Ranking minibinder variants against an anti-sigma factor antagonist

The target was an anti-sigma factor antagonist from Nitrospirota, with this sequence: MQITERRIGQSIILDLTGELSYANRTTFKAAVERSKRAGCRHLILNMQGVRFLDSSALGTLALLAQSFPAAQGMVSLLNPQSYVKEIITLANLHQILPVYNSEQDALAGSRLPAAG

The starting design was a minibinder of 90 residues: GYLEEHFETLQEAVEYIRAGDKAKQKQKAAVALGLISEAFDDITEKQFKAFEKLILKVGKTDSAKDALKYIKKISKLVKKVGAELAAAAQ

Predicted structure:
Amino acid sequence: MQITERRIGQSIILDLTGELSYANRTTFKAAVERSKRAGCRHLILNMQGVRFLDSSALGTLALLAQSFPAAQGMVSLLNPQSYVKEIITLANLHQILPVYNSEQDALAGSRLPAAG
Amino acid sequence: GYLEEHFETLQEAVEYIRAGDKAKQKQKAAVALGLISEAFDDITEKQFKAFEKLILKVGKTDSAKDALKYIKKISKLVKKVGAELAAAAQ
């Protein structure tokens, strides 16, 4: 698993490459923790390079989506492969974990709940 | 903390089983799976799989009675794994 972190305003984009699984969860969790410490208001997970996602990763994403709204943050997915998008939909996570098809839309989406 | 929220989330899944809301039941099981991963740093993959097996059963069952039975098993496993981690850290 490789992760590149990019900061754009109050958003952080994590470019994920490889497999998101229990075996490599520490790398992902560390990147998320760095983003939280940096004051990230919107964490965008670029899933374009993610080829595999196990049930552990699904649980981690579900919890992350829940924890960021409670902390006045937001988590969204960017460009998940159709396999990953199908899993998200089947687990009914798309209601709390928005999916975007462009980085521009993901960044714009992070600015919409400013009233809240 | 995370363990308290984990069991609250599992109880919510039971309520969705009773209501027949399978989509929310599955969502709550996924959240509970994430919470158990956060409650324990450095559990082994084998220990995690033991939790996963029980939590996914809560997410799939149509029986609130069976779900409560699985939740009791998860509670016992939390105590066992917690003791194992504390011993390993000594």

Every structure described here, and every gain, loss or tie in binding, was computed rather than measured.

The first step, G34D, appeared in the model to leave the binder far worse at binding the target. Gly34, in the binder's second helix, had lightly brushed the target's Gly59, Thr60 and Leu63. With aspartate there, no reliable binding arrangement emerged. Glycine lets helices approach closely, so a charged side chain probably found neither room nor a suitable partner. The starting design remained the baseline, the best design so far.

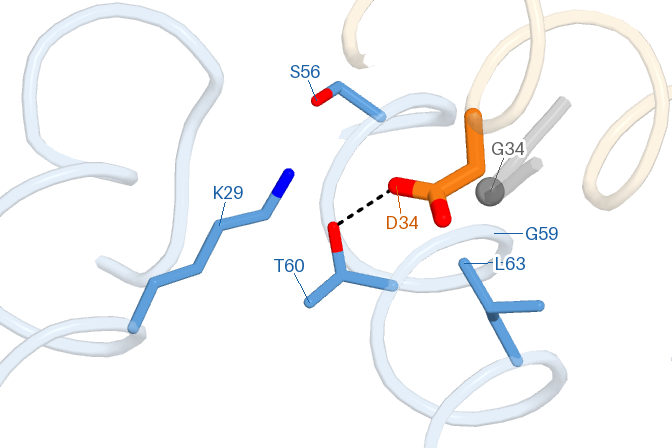
G34D, with the old residue in gray, the new side chain in orange and the target's Lys29, Ser56, Gly59, Thr60 and Leu63 in blue. The close-ups each come from a single predicted structure, whose polar contacts are dashed; only those that persist from model to model count as bonds in the text.

After L35A, predicted binding was reduced. The binder's Leu35, also in helix 2, had rested against the target's Leu63, whereas the alanine variant could not be placed with confidence. Alanine was probably too short to preserve that hydrophobic contact, and leucine stayed.

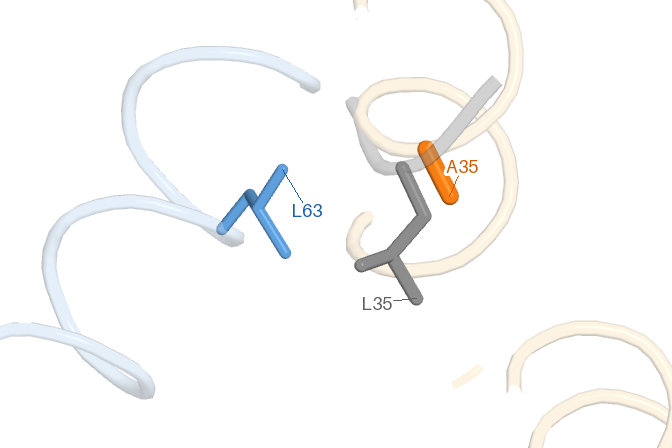
L35A beside the target's Leu63.

The paired substitution G34E+S37L lowered the computed affinity. In the baseline, the binder's Ser37 lay a turn beyond Gly34 and only grazed the target's Lys29. The variant had no dependable bound structure and was dropped. Crowding by glutamate was a plausible cause, but this step could not separate the two changes.

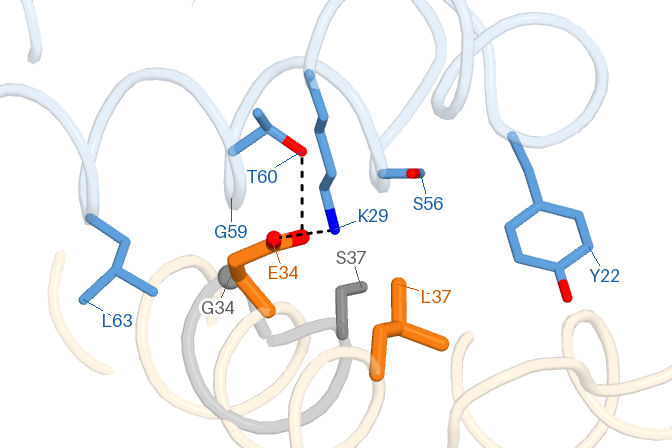
G34E+S37L with the target's Tyr22, Lys29, Ser56, Gly59, Thr60 and Leu63.

The E38S variant was predicted to bind about as tightly as the baseline. Glu38, in binder helix 2, had formed a salt bridge with the target's Lys29 and leaned on both that residue and Leu63. Serine hardly reached either, which suggested that these contacts added little overall. An exposed salt bridge often contributes less than expected because water competes for both charges. The baseline stood.

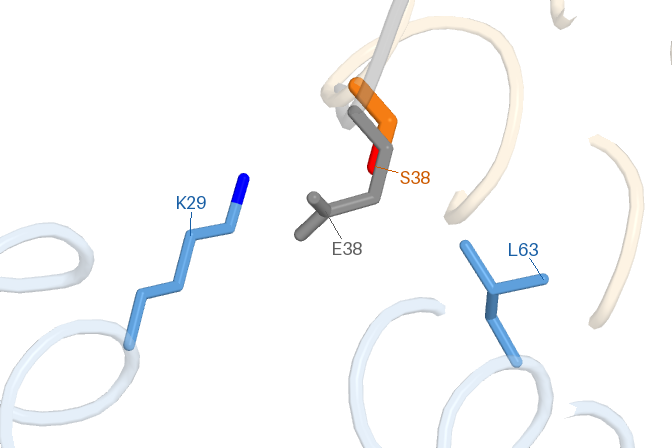
E38S near the target's Lys29 and Leu63.

Set against the baseline, G34I was far inferior in modelled binding. Isoleucine offered a hydrophobic side chain to the target's Gly59, Thr60 and Leu63, yet no convincing complex formed. Since it fared poorly without carrying a charge, bulk was the likelier problem at this position. Glycine was retained.

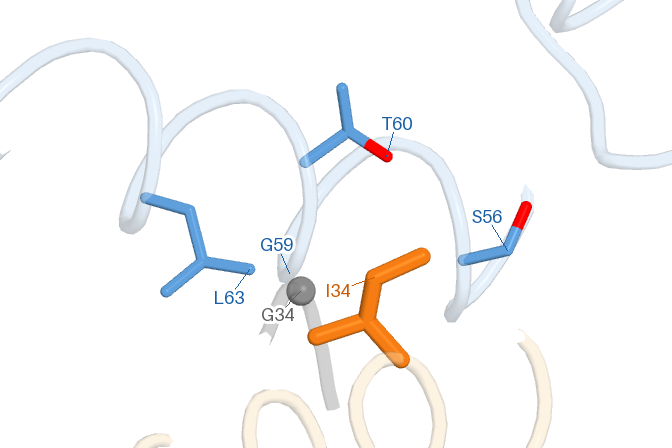
G34I facing the target's Ser56, Gly59, Thr60 and Leu63.

In the model, E5Y seemed to leave the binder no better or worse at binding. Glu5, in binder helix 1, had only skimmed the target's Gln66, and tyrosine made no lasting contact. Elsewhere the binder's Glu52 settled against the target's Ser55, with no net benefit. The change was not kept.

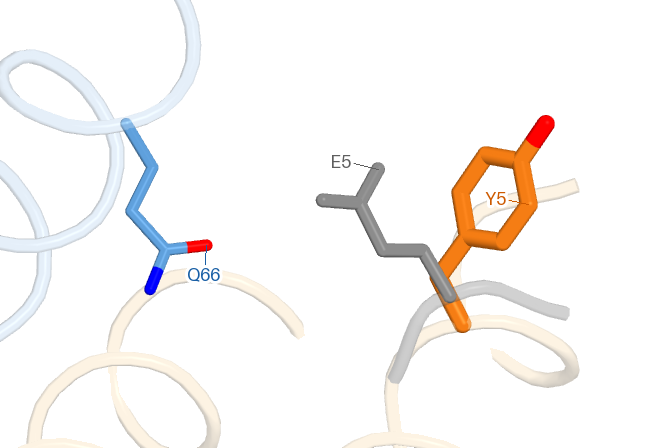
E5Y and the target's Gln66.

Predicted binding after E5H was essentially unchanged. Histidine, like glutamate, made only glancing contact with the target's Gln66. Such different side chains giving similar results suggested that binder position 5 lay outside the working interface, and Glu5 stayed.

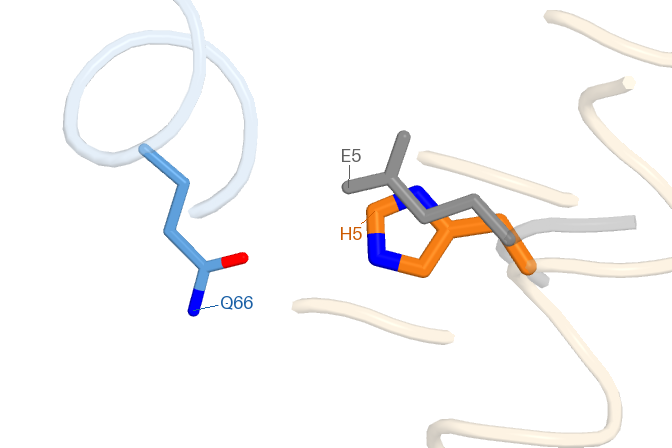
E5H and the target's Gln66.

The E38D substitution reduced predicted affinity and was rejected. Aspartate kept the charge that had paired with the target's Lys29, but the binder's placement became uncertain. Losing the salt bridge was not a sufficient explanation, since serine had lost it harmlessly. Aspartate's poor fit within helices may have mattered, though the contacts did not settle the question.

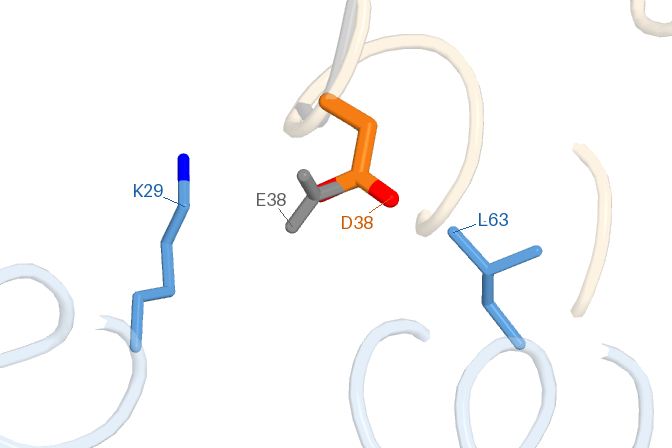
E38D, with the variant laid onto the earlier design's pose, beside the target's Lys29 and Leu63.

The G34Q variant was computed to bind far less tightly than the baseline. With glutamine facing the target's Gly59, Thr60 and Leu63, there was no trustworthy bound arrangement. Acidic, hydrophobic and neutral polar replacements had now all lost ground, supporting the inference that this spot had very little room. The binder kept Gly34.

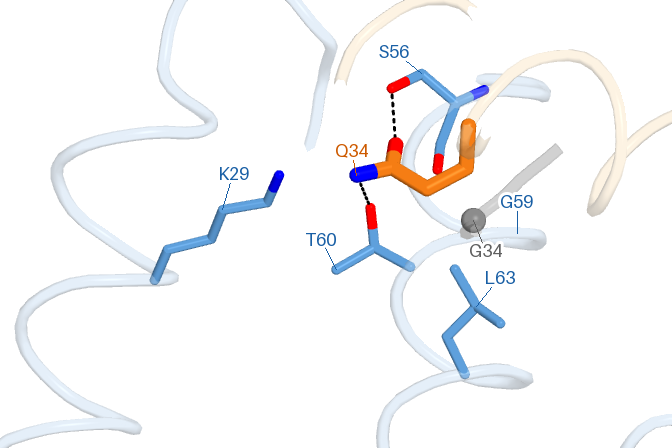
G34Q among the target's Lys29, Ser56, Gly59, Thr60 and Leu63.

Compared with the baseline, L33Y showed inferior predicted binding. Leu33, in binder helix 2, had lain against the target's Ser55, while the tyrosine variant had no well-defined position on the target. A large, rigid ring may have been hard to accommodate there. Leucine remained.

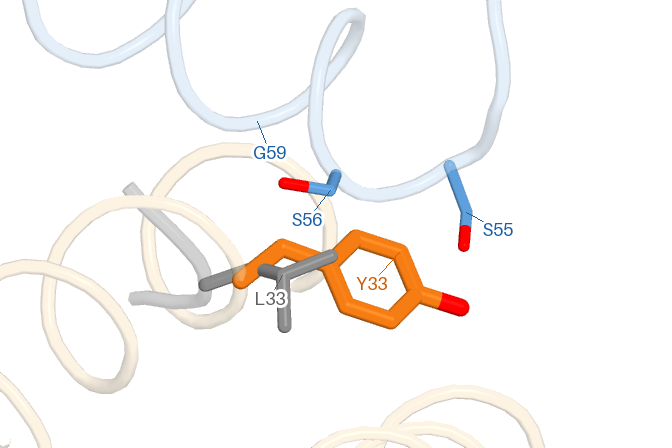
L33Y near the target's Ser55, Ser56 and Gly59.

In the model, K49R appeared to make the binder better at binding. Lys49, in binder helix 3, had no persistent target contact, but arginine formed a salt bridge with Asp54 in a target loop. Both side chains are positive, so the gain probably came from arginine's longer reach and its broad guanidinium group, which pairs well with a carboxylate. This variant became the baseline.

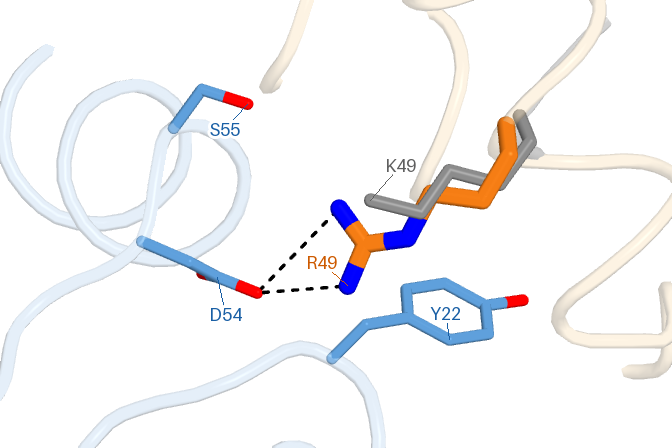
K49R with the target's Tyr22, Asp54 and Ser55.

After E52I, computed binding was sharply reduced. Glu52, a turn along the binder helix from Arg49, had hydrogen-bonded to the target's Ser55. Isoleucine's side chain could not make that bond, and the variant lacked a credible bound structure. A polar partner for Ser55 therefore seemed important, and glutamate was kept.

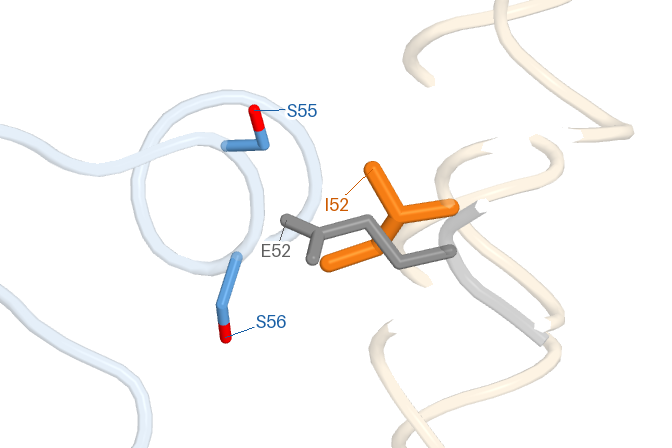
E52I beside the target's Ser55 and Ser56.

The double substitution F48G+E52G greatly reduced predicted affinity. In binder helix 3, Phe48 had nestled against the target's Tyr22 and Ser56, while Glu52 bonded to Ser55. Without these side chains, the complex could not be modelled reliably. The glycines may also have loosened the helix, and the share of the loss due to Phe48 remained unknown. Neither change was carried forward.

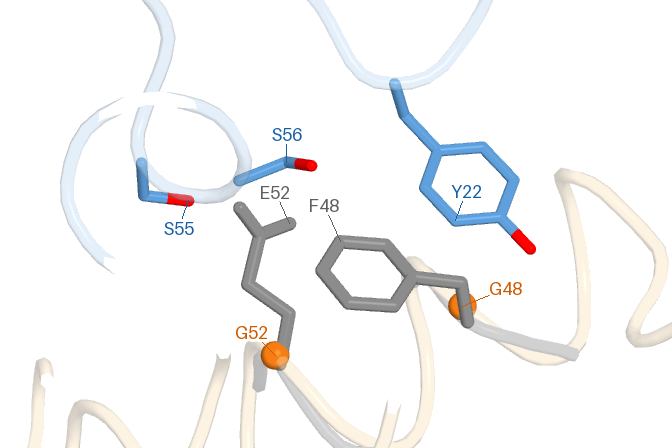
F48G+E52G, with the variant laid onto the earlier design's pose, near the target's Tyr22, Ser55 and Ser56.

The S37L variant was predicted to bind more tightly than the baseline. In that baseline the binder's Ser37 hydrogen-bonded to the target's Lys29; leucine instead pressed against the target's Tyr22 and Ser56. The binder's Glu45 also gained a backbone hydrogen bond with Tyr22. Burying more surface probably outweighed the lost polar contact. The result also pointed to G34E as the harmful member of the earlier pair. Leu37 joined Arg49 in the baseline.

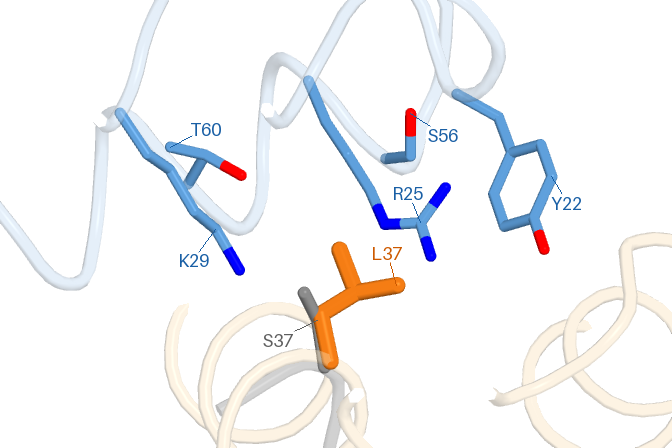
S37L with the target's Tyr22, Arg25, Lys29, Ser56 and Thr60.

Set against that baseline, A30Y was far superior in modelled binding. Ala30, in binder helix 2, had scarcely reached the target's Leu58, Gly59, Ala62 and Leu93. Tyrosine fitted against Leu58, Gly59 and Ala91, apparently filling a largely nonpolar space that alanine had left open. Nearby, the binder's Lys26 gained a hydrogen bond to the backbone of the target's Leu90 and contact with Ala91, and the binder's Gln27 bonded to the target's Gln95. A backbone hydrogen bond between the binder's Ala23 and the target's Asn92 was lost. Tyr30 was carried forward.

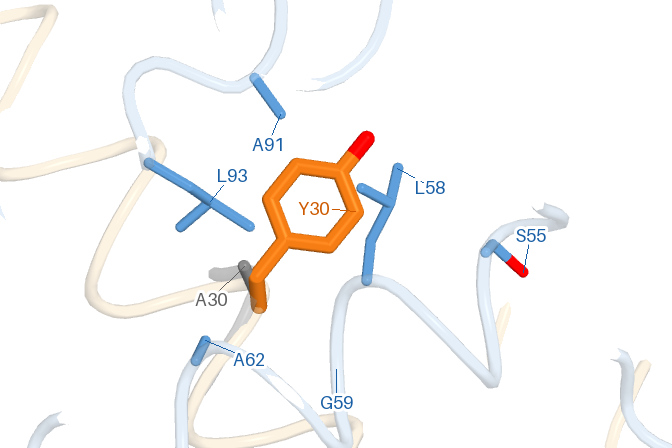
A30Y among the target's Ser55, Leu58, Gly59, Ala62, Ala91 and Leu93.

L33G appeared to leave the modelled binder far worse at binding. Glycine lost leucine's contact with the target's Ser55, and the binder shifted. Its Leu35 now met the target's Gly59 and its Glu38 hydrogen-bonded to Thr60, but its Ala23 and Lys26 lost their contacts with the target's Leu90 to Asn92 stretch. Together with the tyrosine result, this suggested that a medium-sized side chain at position 33 helped seat the helix. Leu33 stayed.

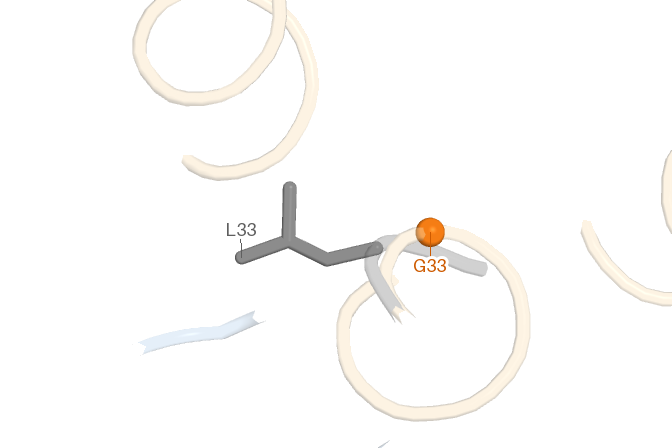
L33G, with the old binder laid onto the new pose and no target residue close enough to be drawn.

Predicted binding after Y30V was reduced. Valine touched the target's Leu58 and Leu93 but gave up tyrosine's contacts with Gly59 and Ala91. The binder's Ala23 regained its backbone bond with the target's Asn92, while binder residues Gln27, Asp41 and Ile43 lost polar links to the target's Gln95, Lys29 and Arg25, respectively. Hydrophobic character alone seemed insufficient without the reach of a ring, and the baseline kept Tyr30.

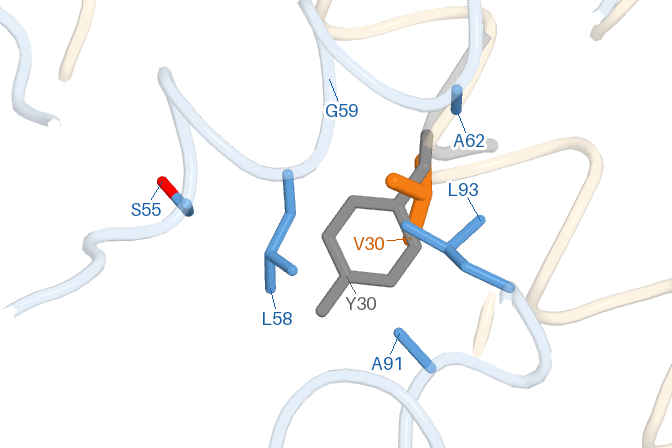
Y30V among the target's Ser55, Leu58, Gly59, Ala62, Ala91 and Leu93.

The K26Q+D41P variant was computed to bind more tightly than the baseline. Gln26, in binder helix 2, preserved lysine's contacts with the target's Leu90 backbone and Ala91 and added a hydrogen bond to Asn92. In the binder loop after that helix, Pro41 traded aspartate's salt bridge with the target's Lys29 for a backbone hydrogen bond with Arg25. The binder's Tyr30 also reached the target's Leu93, while the binder's Leu37 and Thr44 lost contacts with the target's Tyr22. Glutamine's amide can both donate and accept hydrogen bonds, and proline can stiffen a loop, so either might have helped. Neither was tested alone, and both entered the baseline.

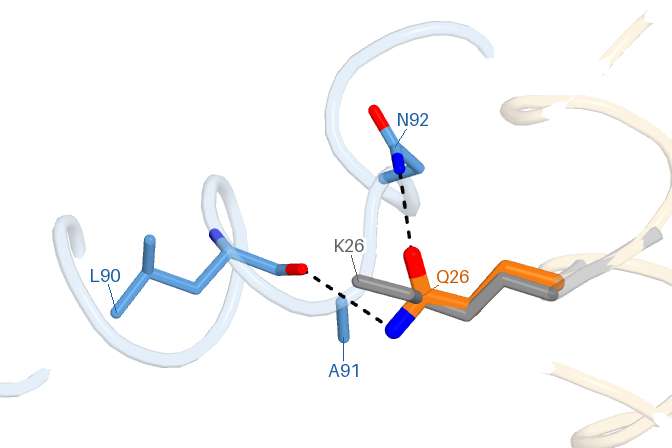
K26Q beside the target's Leu90, Ala91 and Asn92.

When Y30F+V31I was compared with the baseline, its predicted binding was indistinguishable. The binder's Phe30 met the same target residues as tyrosine had: Leu58, Gly59, Ala91 and Leu93. Its neighbour Ile31, like valine, lay against the target's Ala62, Leu63 and Gln66. The ring thus seemed to matter more than its hydroxyl, although the two changes could have offset each other. The baseline was retained.

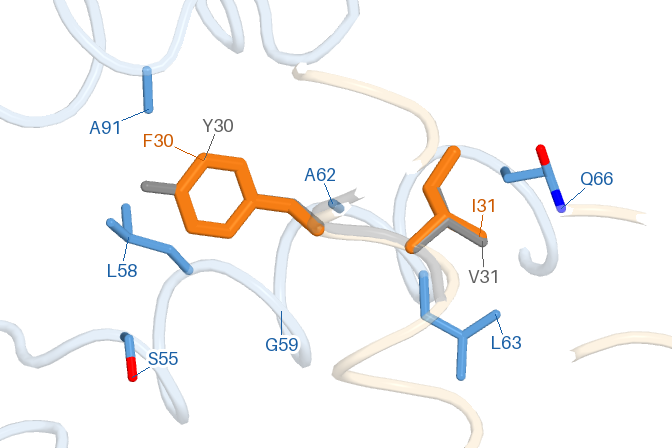
Y30F+V31I with the target's Ser55, Leu58, Gly59, Ala62, Leu63, Gln66 and Ala91.

The best design overall carried K26Q+A30Y+S37L+D41P+K49R. Its interface was modelled with confidence, and it was predicted to bind far better than the start. Its sequence was: GYLEEHFETLQEAVEYIRAGDKAKQQQKAYVALGLILEAFPDITEKQFRAFEKLILKVGKTDSAKDALKYIKKISKLVKKVGAELAAAAQ

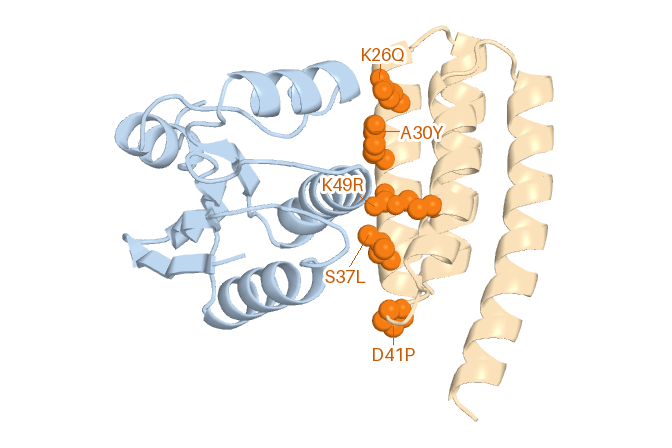
The whole final complex, with the target in pale blue, the binder in pale orange and the side chains that differ from the start as orange spheres.

The predictions favored a binder helix lying close along the target's Ser55 to Gln66 stretch. On the binder, that meant glycine at position 34, an aromatic ring at 30 to cover the target's Leu58, Gly59, Ala91 and Leu93, and leucines at 33, 35 and 37 against the target's Ser55, Leu63 and Ser56, respectively. In binder helix 3, they favored arginine at 49 for the target's Asp54 and glutamate at 52 for its Ser55. The binder's Phe48 covered the target's Tyr22, though its contribution was never isolated, and Gln26 and Pro41 were favored as a pair.

Binder position 5 was tolerant, and position 38 accepted serine but not aspartate. The other changes to avoid, by these predictions, were adding bulk at 34, replacing Leu33 with something much larger or smaller, shrinking the side chains at 30 or 35, and removing the polar side chain at 52.